# Nanobody design against Paenibacillus RimI

The target is ribosomal protein S18 acetylase RimI from Paenibacillus.

Target sequence: MLRLRKPKRDDPLIYKLIVKELIPQSHLQWDQQQILDDLPDRLGEGVTYVETTRGRFMGFIHVFKHQENLVIDMLAVDSRYQGTGIGSKLLEKAEHYGLLKKCRQSVLLSDYGNEQAKRFYLRHGYHIARFLPSVICYEMTKKL

Starting nanobody, numbered sequentially along the chain: EVQLVESGGGLVQAGGSLRLSCVASGIKSPLPRAAWYRQPPGNERDWVATIITFGTGYADSVKGRFTVSRDNAKNTLYLQMNSLEPEDTATYYCWDILSRIWGQGTLVTVSS

Everything said here about structure and binding comes from computed predictions rather than measurements.

## The CDR2 and CDR3 contacts

The first mutant combines T56K in the binder's CDR2 with L98R in its CDR3, and its predicted affinity is far lower than that of the starting design. Originally, T56 makes a backbone-to-backbone hydrogen bond with target Q29, while L98 rests against target H66 and V71. The mutant cannot be placed reliably on the target. A charged arginine may suit the partly hydrophobic site of L98 poorly, but the lysine could also be responsible.

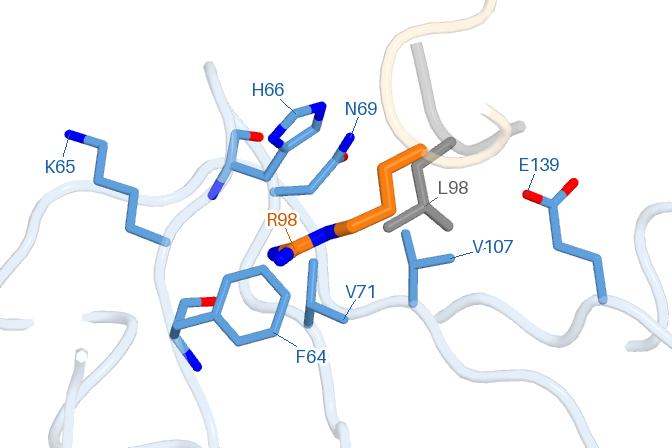
L98R, overlaid on the earlier design's pose near target H66 and V71, with the old side chain in gray, the new one in orange and target residues in blue. Each close-up shows one of several predicted models, with close polar atoms joined by dashes; only those that persist from model to model count as bonds in the text.

With T53Y and D96L, the nanobody is predicted to bind worse. Each mutation replaces a hydrogen-bonding residue: binder T53 bonds to target D73 and lies against M74, and binder D96 bonds to target H66. No dependable pose emerges. Tyrosine may be too large for the threonine's space, and leucine has no polar group to offer the histidine.

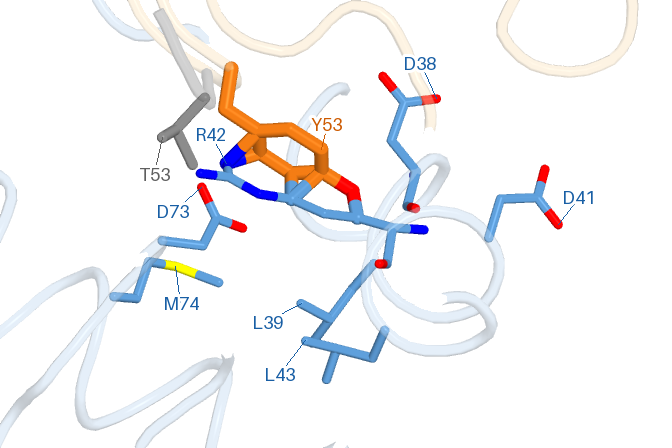
T53Y near target R42, D73 and M74.

Predicted affinity decreases with the CDR2 pair I51F and I52F. Binder I51 has no consistent contact with the target, whereas I52 nestles among target L28, L109 and V135. The mutant's placement is uncertain, so crowding by the new rings is only a guess. The starting design remains the running best.

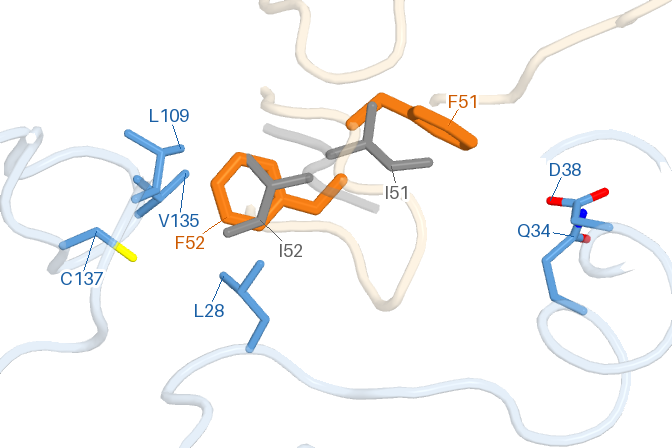
I51F and I52F, shown with target L28, L109 and V135.

## CDR1, CDR3 and the target's strands

The mutant carrying R33D in CDR1 and G55A in CDR2 is expected to be a much stronger binder, and it becomes the running best. Binder R33 forms a salt bridge with target D73 and hydrogen bonds to the backbone of I72 and D73. Aspartate gives these up, keeps a contact with target L109 and sits close to the like charge of D73, so its contacts do not explain the gain.

G55A is easier to interpret: glycine only grazes the target's L28–W30 loop, while alanine's methyl group settles against L28 and W30. Binder L98 also trades target H66 for V107 and L109, and binder Y37 gains a hydrogen bond to target S134. Neither mutation is tested alone, so the credit is shared.

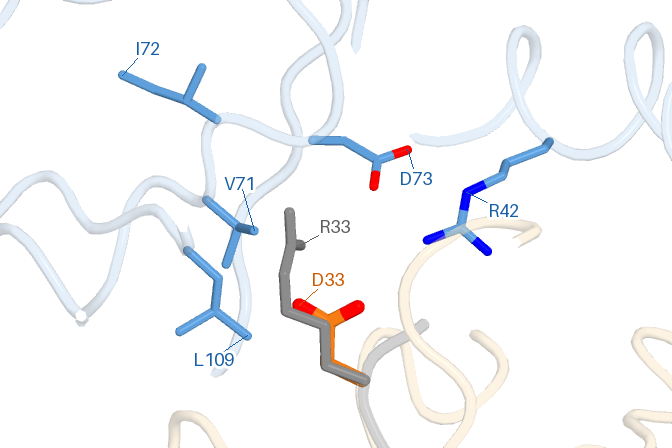
R33D beside target R42, D73 and L109.

Adding S29N and L98F gives a mutant whose predicted affinity is higher, and both mutations are carried forward in the new running best. Binder position 29 stays peripheral, brushing target E45 before and K65 after. At position 98, phenylalanine keeps the leucine's contacts with target V71, V107 and L109 and extends to L108 and E139. The broader ring plausibly covers these largely hydrophobic strands more fully, though S29N may contribute. The bond from binder Y37 disappears, and in this design binder D33 forms a salt bridge with target R42.

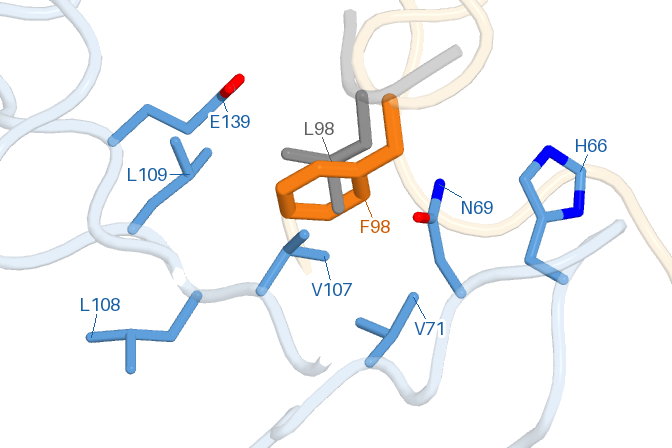
L98F among target V71, V107, L108, L109 and E139.

## The helical pocket and nearby loops

The combination of F54P and D96E scores far below the running best. Binder F54 occupies a pocket formed by target W30, M74 and the helical residues I35, D38, L39 and R42. Proline reaches only W30, Q34 and I35, and neighboring binder T53 loses its hold on target D73 and M74. Binder E96 preserves the hydrogen bond to target H66. An underfilled pocket and a constrained CDR2 backbone are likely costs, although the glutamate cannot be cleared.

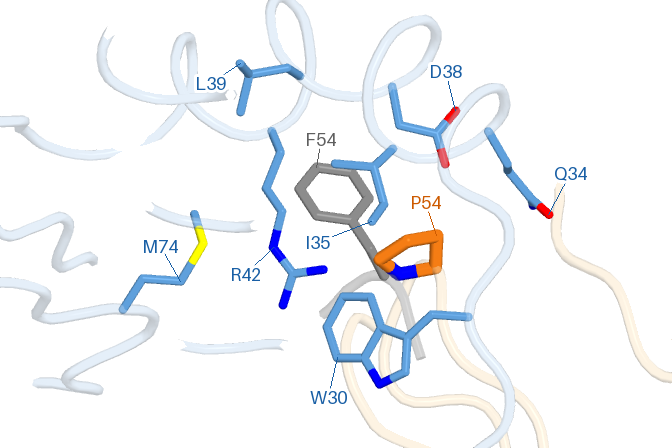
F54P with target W30, Q34, I35, L39 and M74.

F54L together with R100K leaves predicted affinity about the same, and neither mutation is kept. Binder L54 retains target W30, I35, D38 and R42 but falls short of L39 and M74. In CDR3, K100 maintains the arginine's salt bridge to target E139, although several of that loop's contacts with target R130 vanish. Both substitutions conserve the character of the side chain, which may be why the pair is tolerated.

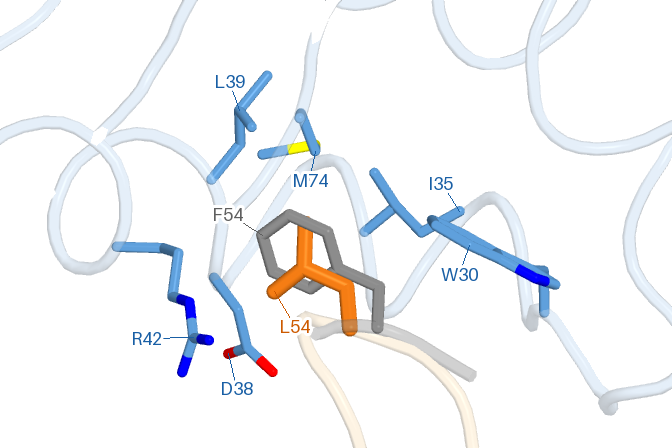
F54L with target W30, I35, D38, L39, R42 and M74.

A mutant with D33E and T50Y is expected to be a weaker binder. The longer acid at binder position 33 loses the salt bridge to target R42 while remaining near the negative charge of D73. Binder T50 touches only target V135, and tyrosine adds L28 and S134. The extra surface may not make up for the poorer charge pairing, or the ring itself may push CDR2 out of place.

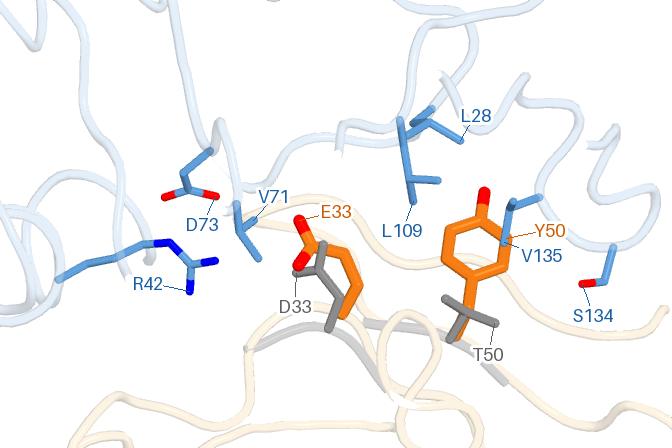
T50Y and D33E with target L28, R42, D73, S134 and V135.

Predicted affinity decreases sharply when I52A accompanies F54L. Alanine at binder position 52 loses target L109 and V135 and hardly reaches L28, while binder L54 now holds only W30 and I35. New hydrogen bonds elsewhere do not compensate. Because F54L is tolerated alongside R100K, suspicion falls on the gap left by I52A, or on shrinking both hydrophobic side chains at once.

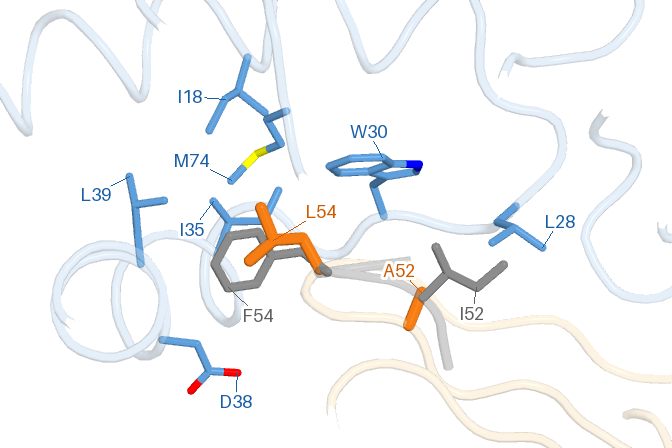
F54L and I52A with target L28, W30, I35, L39 and M74.

## The surface from R42 to R130

Pairing D33E with I97L yields a mutant that is predicted to bind worse. This time binder E33 keeps the salt bridge to target R42. Binder L97 preserves the isoleucine's backbone hydrogen bond to target R130 and adds contacts with L109 and L132. Binder T53 no longer lies snugly against target D73, as in the other D33E mutant, but the contacts offer no clear explanation.

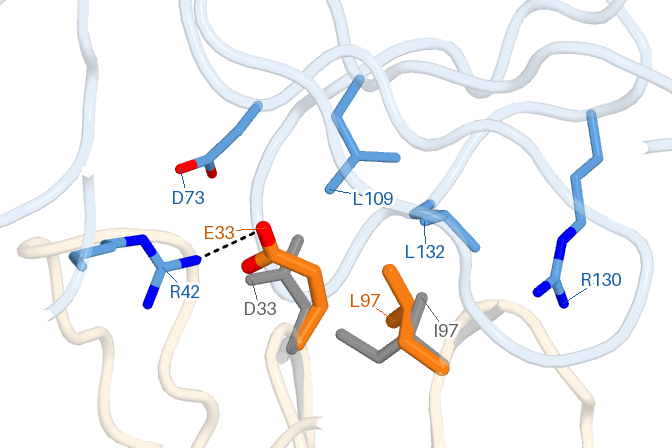
I97L and D33E with target R42, D73, L109, R130 and L132.

With D33P and D96S, predicted affinity is essentially unchanged, and the running best stays. Proline at binder position 33 gives up both the attraction to target R42 and the repulsion from D73, resting on L109 instead. Binder S96 scarcely meets target H66, but binder S99 takes over the hydrogen bond. These exchanges may roughly cancel, suggesting that neither aspartate is indispensable.

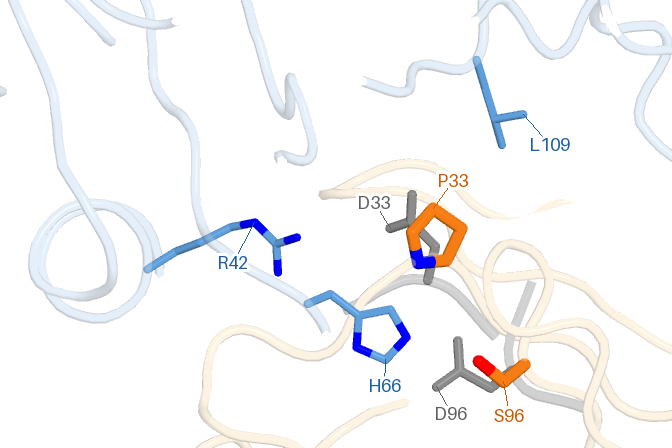
D33P and D96S with target R42, H66 and L109.

The mutant with P30R and F98L scores far below the running best. Binder P30 simply leans on target E45; arginine forms salt bridges with E45 and D73 and touches F64, but also approaches the positive charge of R42. Back at leucine, binder position 98 keeps only target V71 and loses V107, L108, L109 and E139. That loss fits a preference for phenylalanine, although charge repulsion or the removal of proline's rigidity from CDR1 may add to the damage.

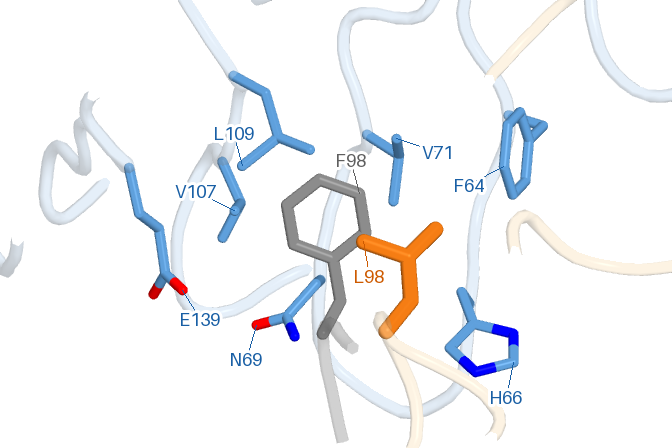
F98L with target V71, V107, L109 and E139.

For P32L and I97T, predicted affinity is much lower. Binder P32 sits against target F64 and H66; leucine keeps F64 and gains a backbone hydrogen bond to R42, but leaves H66. Binder T97 loses the backbone bond to target R130 and makes no lasting contact. Binder P30 also parts from target E45, so both CDR1 and CDR3 may have shifted.

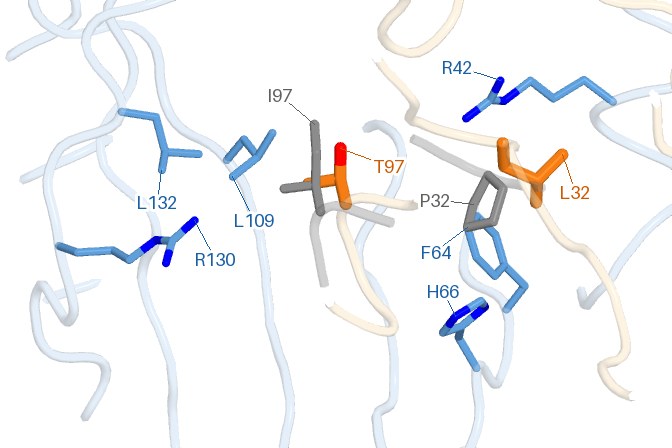
P32L and I97T with target R42, F64, H66 and R130.

## CDR2 and the L28–W30 loop

Introducing A55K and I97F produces a mutant that is expected to be a weaker binder. Binder K55 keeps alanine's contacts with target L28 and W30 and adds a salt bridge to D111. Binder F97 reaches target L132 and V135 but forfeits the backbone bond to R130, while its neighbor F98 loses target L108 and E139. A disturbed CDR3 may outweigh the new salt bridge, though the lysine's own effect is unknown.

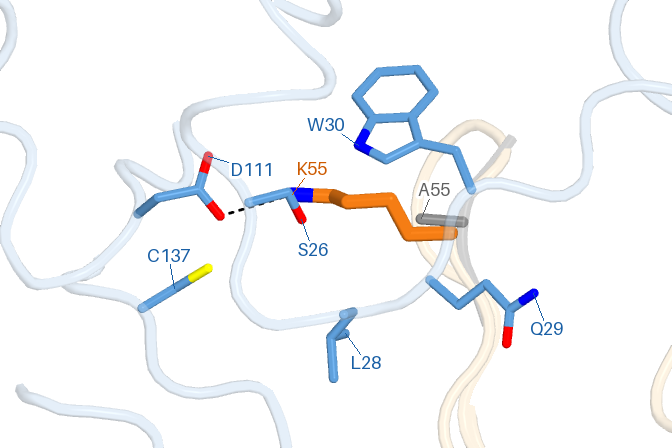
A55K with target L28, W30 and D111.

The nanobody is predicted to bind far worse with F54N and G57F, and no reliable pose is found. Asparagine puts a small polar group where binder F54 meets the hydrophobic side chains of target W30, I35, L39 and M74. Binder G57 only skims target L28, and a ring there might crowd the loop or restrict the backbone. Either change could account for the result.

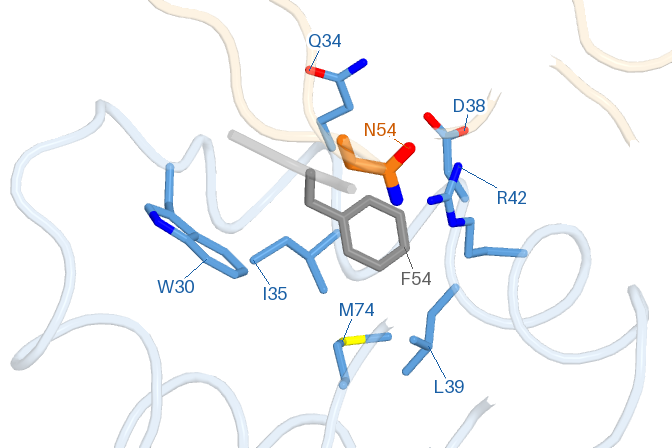
F54N, overlaid on the earlier design's pose, with target W30, I35, L39 and M74.

Predicted affinity decreases with I52Y and D96E. Binder Y52 touches the same target residues as isoleucine, L28, L109 and V135, and binder E96 still bonds to target H66. However, binder T53 loses target D73 and M74. The bulky tyrosine could displace its neighbor, but the same loss appears in the other D96E mutant, so the cause remains open.

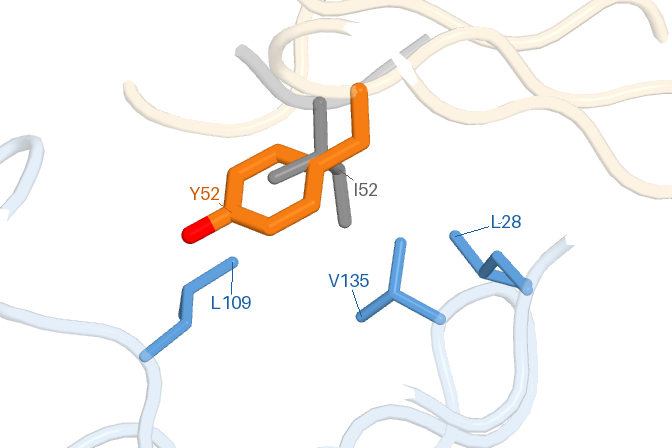
I52Y among target L28, L109 and V135.

The mutant with A55T and I97A scores far below the running best. The branched threonine at binder position 55 contacts target L28 and Q29 but loses W30. Binder A97 lacks the backbone bond to target R130 and only grazes L109. Binder I52 also loses target L109, and binder T53 its hydrogen bond to D73, which suggests a wider loosening of the interface.

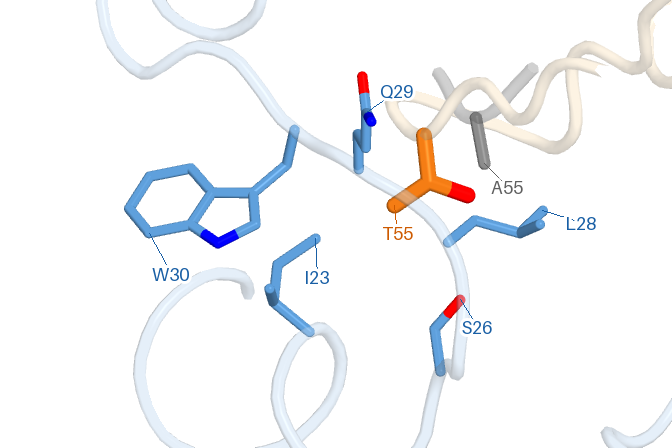
A55T beside target L28, Q29 and W30.

## The whole complex

The best design overall carries S29N, R33D, G55A and L98F. Its interface is modelled with confidence, and its predicted affinity is far higher than that of the starting nanobody.

Final sequence: EVQLVESGGGLVQAGGSLRLSCVASGIKNPLPDAAWYRQPPGNERDWVATIITFATGYADSVKGRFTVSRDNAKNTLYLQMNSLEPEDTATYYCWDIFSRIWGQGTLVTVSS

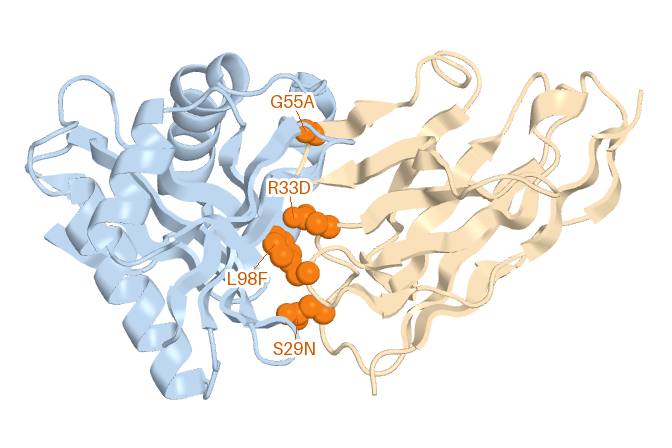
The final complex, with the target in pale blue, the binder in pale orange and side chains that differ from the start as orange spheres.

## What the target wants from a binder

The predictions favor well-fitted hydrophobic side chains in CDR2 and CDR3, although every mutation is tested in a pair and individual preferences are inferred. Binder position 54 needs a sizable nonpolar group for the pocket at target W30, I35, L39 and M74: phenylalanine fills it, and leucine can be tolerated. Position 52 favors isoleucine among target L28, L109 and V135, position 55 alanine against L28 and W30, and position 98 phenylalanine over V71, V107 and L109.

The favored polar contacts link binder T53 to target D73, the backbone of binder I97 to target R130, and a basic residue at binder position 100 to target E139. Binder position 33 accepts aspartate or, alongside D96S, proline, and the starting arginine is dispensable despite its salt bridge.

The predictions argue against proline or asparagine at binder position 54, alanine or aromatic rings at 52, glutamate at 33 or 96, and replacing P30, P32 or I97. Added contacts are not enough on their own: mutants that gain salt bridges while losing the fit of binder F98 are predicted to bind worse.